The target, a PqqD family chaperone of lasso peptide biosynthesis from Paenibacillaceae: MTKQTIVLEDTVCQGKGNLVSSMDGEKVLMNIGNGKYYNLGEIGGRIWDLIEAPTPVSQLIDGLMEEYEVKRSTCEEHVFNFLQTMLTERLLEVQSTVNL

The starting design, a helical minibinder: QKEEEKIIKLVKKALEKLEHKSPKLRKFVKAIRKILKENDEEKVIKFIENAYDRIGKIKEEKFEDNPEEWIKGILYYLFFYSKEDLFDFFYLF

Predicted structure:
Amino acid sequence: MTKQTIVLEDTVCQGKGNLVSSMDGEKVLMNIGNGKYYNLGEIGGRIWDLIEAPTPVSQLIDGLMEEYEVKRSTCEEHVFNFLQTMLTERLLEVQSTVNL
Amino acid sequence: QKEEEKIIKLVKKALEKLEHKSPKLRKFVKAIRKILKENDEEKVIKFIENAYDRIGKIKEEKFEDNPEEWIKGILYYLFFYSKEDLFDFFYLF
Repeated sequence: MTKQTIVLEDTVCQGKGNLVSSMDGEKVLMNIGNGKYYNLGEIGGRIWDLIEAPTPVSQLIDGLMEEYEVKRSTCEEHVFNFLQTMLTERLLEVQSTVNL
Repeated sequence: QKEEEKIIKLVKKALEKLEHKSPKLRKFVKAIRKILKENDEEKVIKFIENAYDRIGKIKEEKFEDNPEEWIKGILYYLFFYSKEDLFDFFYLF
């Protein structure tokens, strides 16, 4: 996995091998392979749900802006940081758009 | 199979001991119980084994010496790591 930076045109999807539960509006994951526990929180949990199927990052951001009062630049920054963290932790599958 | 049932019993017992120590631990215990209820016990056990492989290199306690304390230690360490979860800043959104 050599992807370093997620961009708007990438397609993202939930990583596999996680035990998942929602509790009090928050999403928690236990990754079987790495033995780590993650609390994605409420918004992170919503992002997780929105990428159950492969989803372009631009579409994910559009969907979040429909649900939350936030500037687009702020939403993009937080979503990219969140997705990058998920990629680093191997919680995310990424399908990159490359130049042919 | 029967070894798996023993591990799950120890997890449940450790959760009982942890949940009364603080409100944050109670929330963590509640999350673990929901995962146990909603997922195959075999998968939960595999998670605990892999968590032990990661964490156990740091701890001196051995499963064979004190199985209940070993499980409690693993669960407490998972809780401690969750406080350093990289996703916490997202709530400031």

The site has two parts. The binder's second and third helices cover the target's strands, around Leu19, Met23, Met30 and Tyr37, and the adjoining Ile32 to Gly35 segment. Its last helix and tail lie against a largely hydrophobic helical surface that includes target Ile43, Ile47, His78 and Phe82. Every structure and binding effect described here is computed, not measured.

The first mutant, Ala31→Asp/Phe47→Leu/Phe93→His, is predicted to weaken binding greatly and yields no reliable complex. In the starting design, binder Ala31 touches target Met23, Phe47 spans target Met30 to Lys36, and Phe93 sits among target Ile43, Tyr68 and His78. Polar groups in greasy surroundings and a smaller side chain at 47 could each be costly.

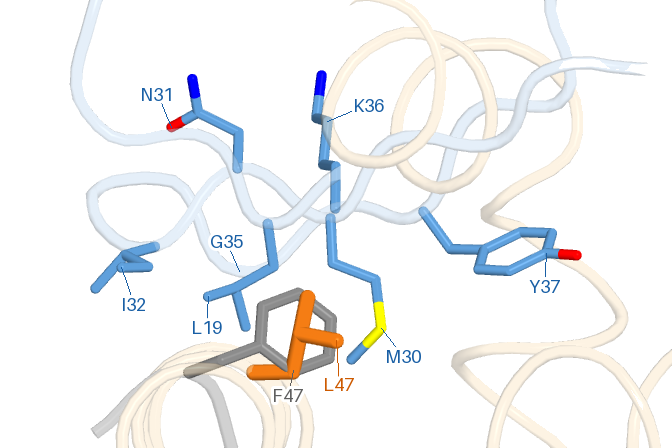
Phe47→Leu overlaid on the earlier pose near target Met30, Ile32 and Lys36, with the old side chain gray, the new one orange and target residues blue. Each close-up shows one of several predicted models, with close polar atoms joined by dashes; the text counts only contacts that most of the models share.

Lys27→Gly/Asn39→Val/Phe90→Trp also comes out far behind in the prediction, with no dependable pose. Glycine gives up a salt bridge to target Glu26 and may loosen the helix, valine replaces a polar residue beside target Leu19, and tryptophan may crowd the pocket between target Ile43 and Phe82. Their effects cannot be separated.

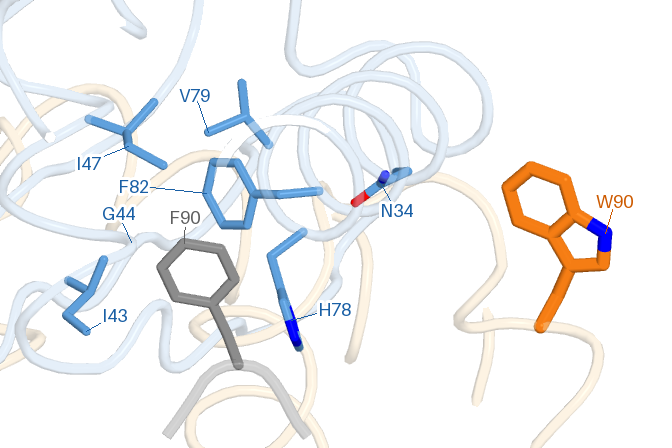
Phe90→Trp overlaid on the earlier pose among target Ile43, Ile47, His78 and Phe82.

Ala31→Leu/Phe87→Ser/Tyr91→Arg is predicted to strengthen binding and becomes the current lead. Where alanine reached only target Met23, leucine also meets Val28 and Tyr37, plausibly filling a hydrophobic gap. Serine gives up the ring's extensive contacts, including target Tyr38, Leu40 and Phe82, while binder position 91 makes no lasting contact before or after. No substitution can be credited alone, but the interface evidently manages without a ring at 87.

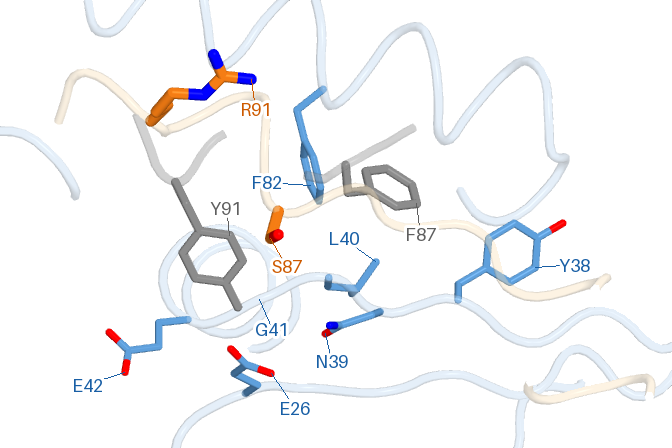
Phe87→Ser and Tyr91→Arg, with target Tyr38, Asn39, Leu40 and Gly41.

With Arg54→Leu, predicted binding weakens sharply. The arginine donates hydrogen bonds to the backbone of target Asn34 and Gly35 and lies against Lys36. Leucine, shorter and without side-chain donors, loses touch with the target, which suggests that these polar contacts anchor the third helix.

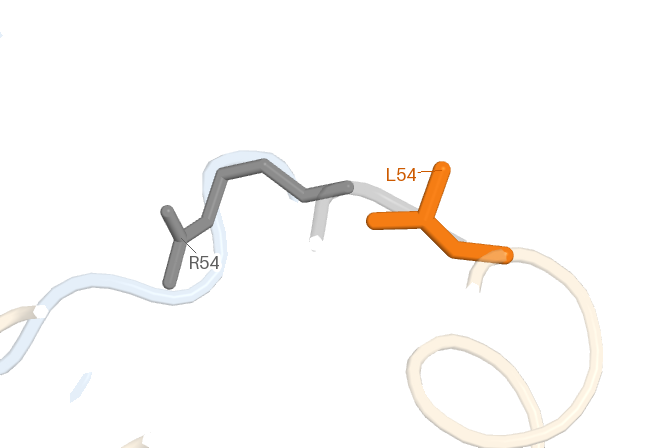
Arg54→Leu, with the old binder overlaid on the new pose and no target residue near enough to draw.

Arg54→Glu likewise falls far behind in the prediction, and no trustworthy pose emerges. Glutamate could in principle pair with target Lys36, but it cannot donate to backbone carbonyls. Both replacements point to a need for a long hydrogen-bond donor here.

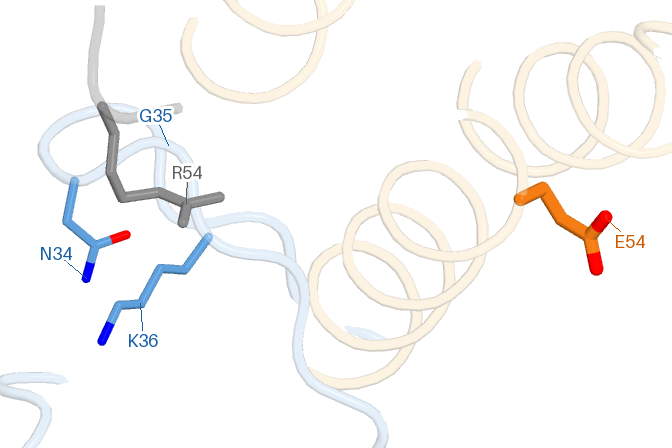
Arg54→Glu overlaid on the earlier pose beside target Asn34, Gly35 and Lys36.

Phe47→Tyr leaves predicted binding about the same and is not kept. The ring retains target Leu19, Met30 and Ile32, and the residue gains a hydrogen bond to the Gly35 backbone. Contact with target Lys36 disappears, however, as does the bond from binder Arg54 to target Asn34, so gains and losses may cancel.

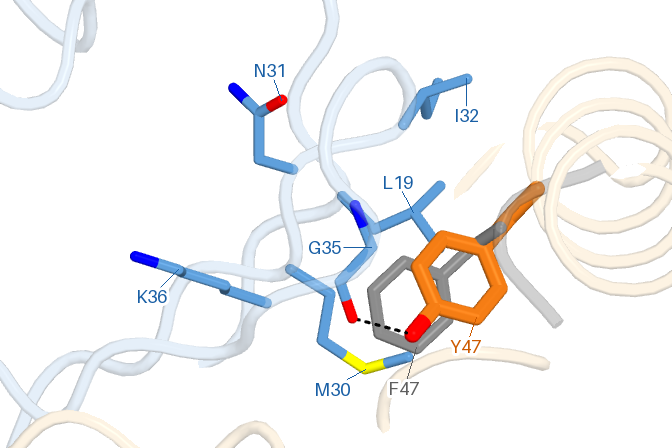
Phe47→Tyr among target Leu19, Met30, Ile32 and Gly35.

Asn39→His comes out ahead in the prediction and becomes the current lead. Asparagine touches only target Leu19, whereas histidine also rests against Val20 and hydrogen-bonds to its backbone. A flat ring with polar nitrogens seems well suited to a strand that offers both greasy side chains and a free backbone group.

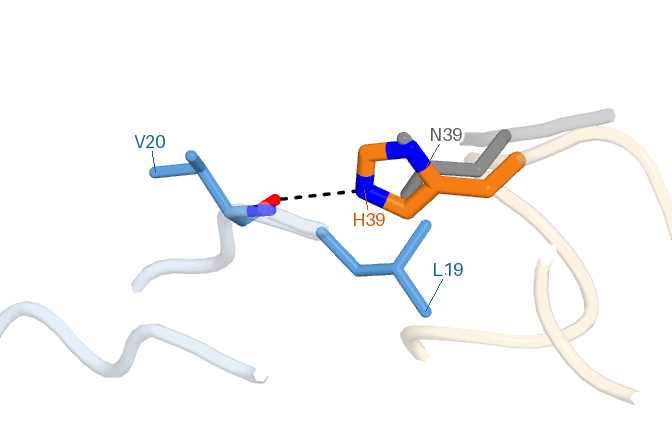
Asn39→His beside target Leu19 and Val20.

The prediction puts Glu38→Ser/Phe47→Leu/Lys83→Tyr far behind. Serine loses the glutamate's hydrogen bond to target Ser21, and leucine keeps only target Met30 from the broad patch that phenylalanine covered. Tyrosine retains target Tyr37 and adds Asn39. Leucine at 47 has now appeared in two poor mutants, which casts suspicion on it without isolating its effect.

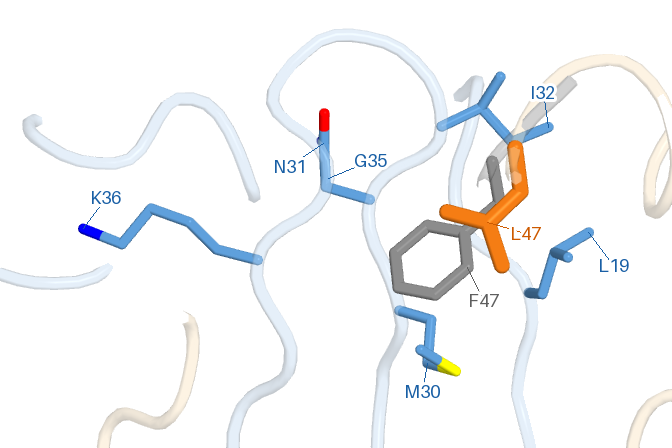
Phe47→Leu with target Leu19, Met30, Ile32 and Lys36.

Phe28→Ser makes little difference to predicted binding, and the current lead stands. Serine abandons the ring's contact with target Tyr37, but binder Phe79 now touches that residue. The original contact appears dispensable, perhaps because another ring can cover for it.

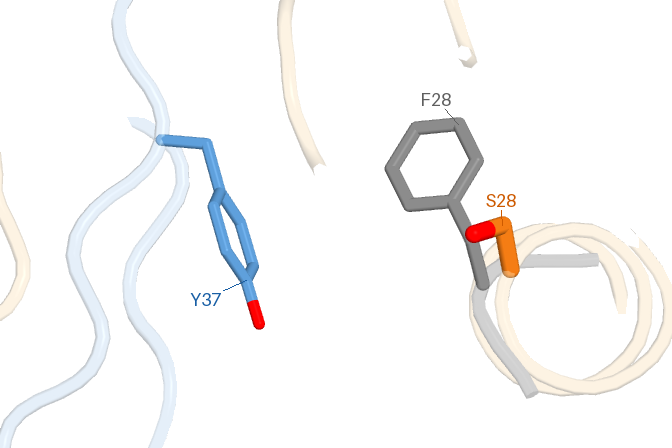
Phe28→Ser near target Tyr37.

Lys83→Tyr/Ser87→Lys is also level in the prediction and is set aside. Tyrosine again adds target Asn39 to its Tyr37 contact, and lysine forms a salt bridge with target Glu26 where serine only grazed the surface. An exposed ion pair may gain little over contact with water. The result also makes Tyr83 an unlikely cause of the earlier triple mutant's decline.

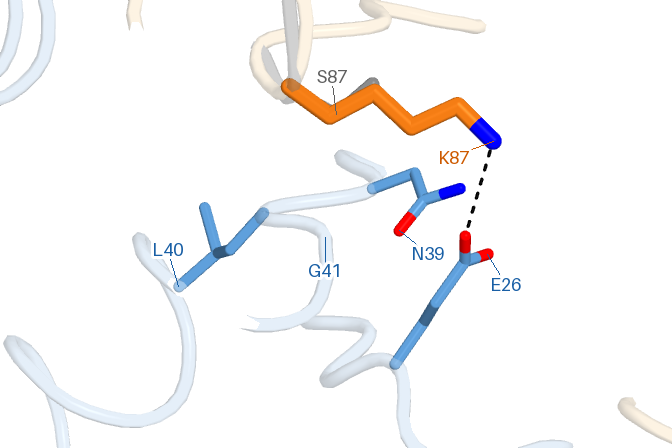
Ser87→Lys with target Glu26, Asn39, Leu40 and Gly41.

His39→Leu is predicted to weaken binding substantially. Leucine still touches target Leu19 but loses both the contact and the hydrogen bond with Val20, and neighbouring binder Glu38 loses its bond to target Ser21. Hydrophobic bulk alone apparently cannot replace a side chain that bonds to the strand.

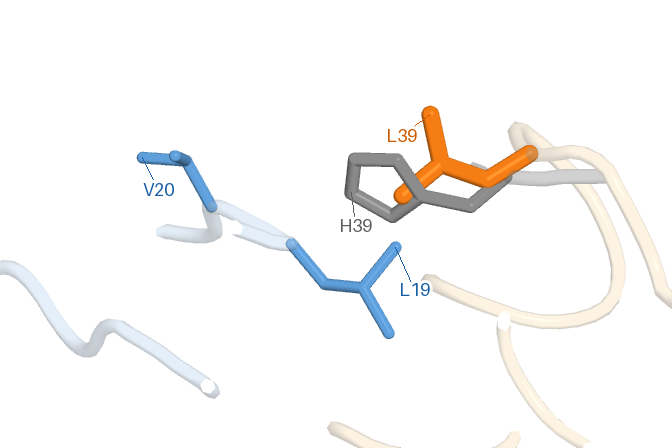
His39→Leu beside target Leu19 and Val20.

Phe28→Val/Asn50→Ser/Asp85→Glu comes out behind in the prediction. Valine loses target Tyr37, serine preserves the hydrogen bond to the target Ile32 backbone, and glutamate drops a marginal contact with target Asn39. Binder Lys46 also leaves target Ile32. Since losing the ring at 28 was tolerated before, the contacts offer no clear explanation.

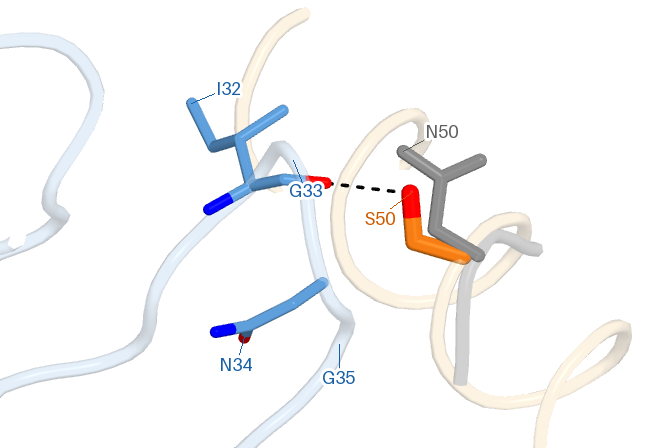
Asn50→Ser beside target Ile32, Gly33, Asn34 and Gly35.

For Ile35→Ser/Glu38→Asn, predicted binding is far weaker and the pose is unreliable. In the current lead, isoleucine nestles among target Leu19, Ser21 and Met30, and glutamate bonds to Ser21. Two shorter, polar side chains probably leave this patch underfilled, though either could dominate the loss.

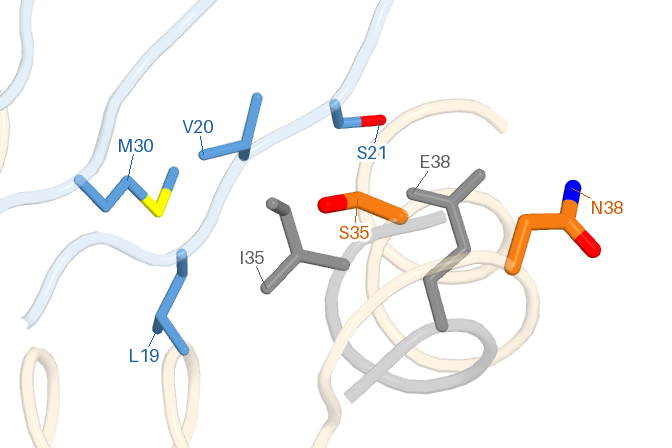
Ile35→Ser and Glu38→Asn overlaid on the earlier pose near target Leu19, Val20, Ser21 and Met30.

Lys27→Phe/Leu78→Tyr is predicted to weaken binding. Phenylalanine keeps target Met23 but forfeits the salt bridge, which in the current lead goes to target Asp24. Tyrosine turns a glancing contact into fuller coverage of target Gly35 to Tyr37, with a hydrogen bond to the Gly35 backbone. The lost charge pair may outweigh this, or the larger ring may strain the fit.

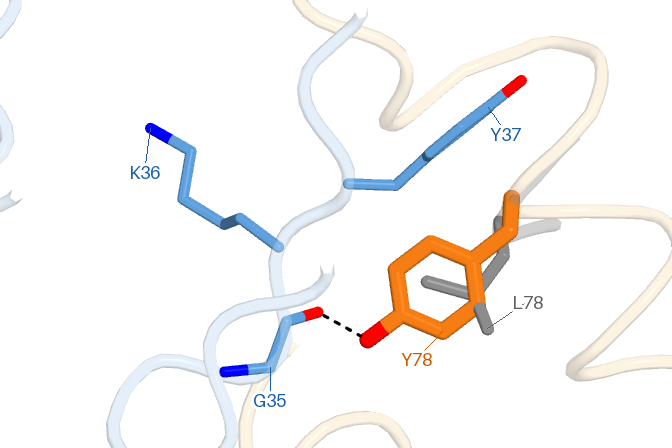
Leu78→Tyr against target Gly35, Lys36 and Tyr37.

Lys43→Asp/Tyr52→Ala comes out ahead in the prediction and is carried forward. Aspartate keeps the lysine's contact with target Ile32 but loses Leu19, and neither residue at binder position 52 engages the target steadily. The contacts do not explain the gain, which might arise within the binder itself.

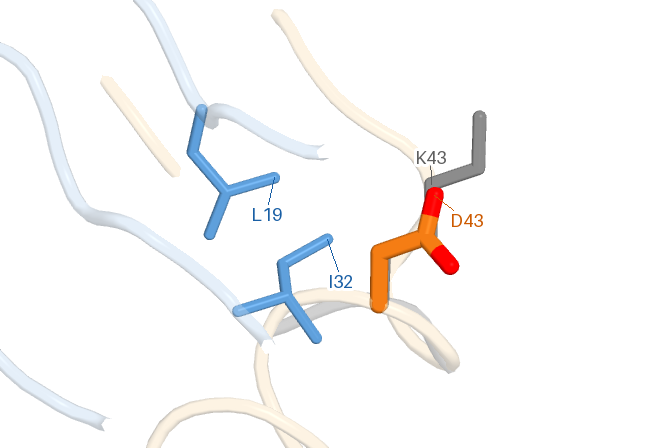
Lys43→Asp near target Leu19 and Ile32.

Leu78→Trp/Phe90→Met/Phe93→Trp falls well behind, with a large predicted loss of binding. Both tryptophans add contacts, Trp78 with target Met30 and the Gly35 backbone, and Trp93 with target Leu64 and Val79. Methionine, however, loses target Gly44, Ile47 and Val79, and binder Arg54 loses its bond to target Gly35. Extra bulk may be displacing more valuable interactions.

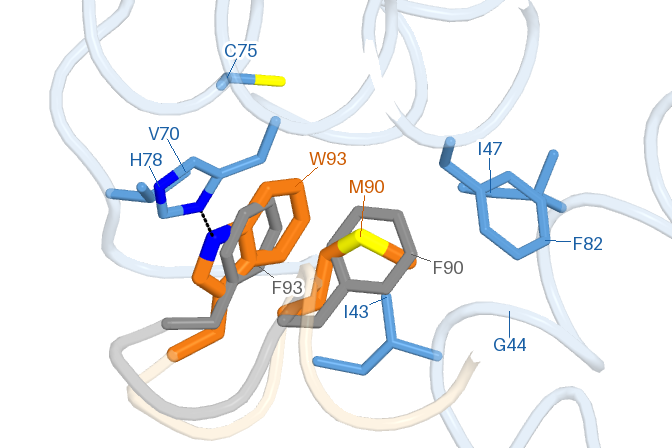
Phe93→Trp and Phe90→Met among target Ile43, Ile47, Val70, His78 and Phe82.

The best design overall carries Ala31→Leu/Asn39→His/Lys43→Asp/Tyr52→Ala/Phe87→Ser/Tyr91→Arg. It comes out far ahead of the start in the prediction, with a confidently modelled interface.

Its sequence: QKEEEKIIKLVKKALEKLEHKSPKLRKFVKLIRKILKEHDEEDVIKFIENAADRIGKIKEEKFEDNPEEWIKGILYYLFFYSKEDLSDFFRLF

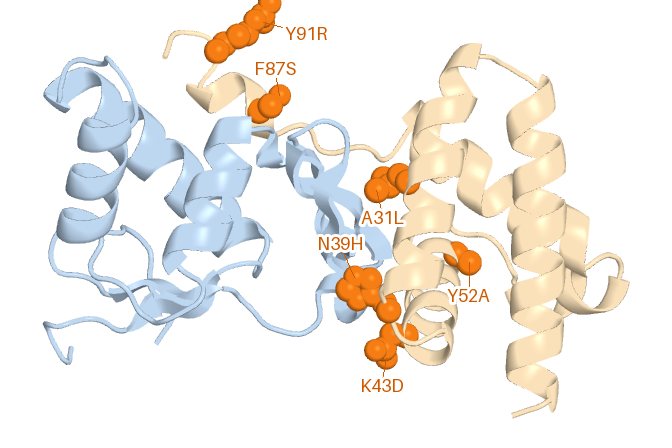
The final complex, with the target pale blue, the binder pale orange and side chains that differ from the start as orange spheres.

The predictions favor a binder that combines hydrophobic coverage with hydrogen bonds to this target's backbone. The clearest evidence, from single substitutions, supports arginine at binder position 54, reaching target Asn34 and Gly35, and histidine at 39, bonding to target Val20. Leucine at either position and glutamate at 54 are best avoided. Binder position 47 accepts phenylalanine or tyrosine over target Met30 and Ile32.

Evidence from combined substitutions is less direct. It favors hydrophobic Leu31 and Ile35 on the binder, against the target's strands, flanked by Lys27 and Glu38 as partners for target Asp24 and Ser21. It also favors keeping binder Phe90 and Phe93 on the target's helical surface, where every mutant that alters them fares much worse. In the final model, binder Glu84 and Leu86 add backbone hydrogen bonds to the target strand at Tyr37 and Asn39, while binder positions 28, 83 and 87 appear tolerant of change. Larger rings or extra contacts offer no predicted benefit in themselves, particularly when an existing anchor is lost.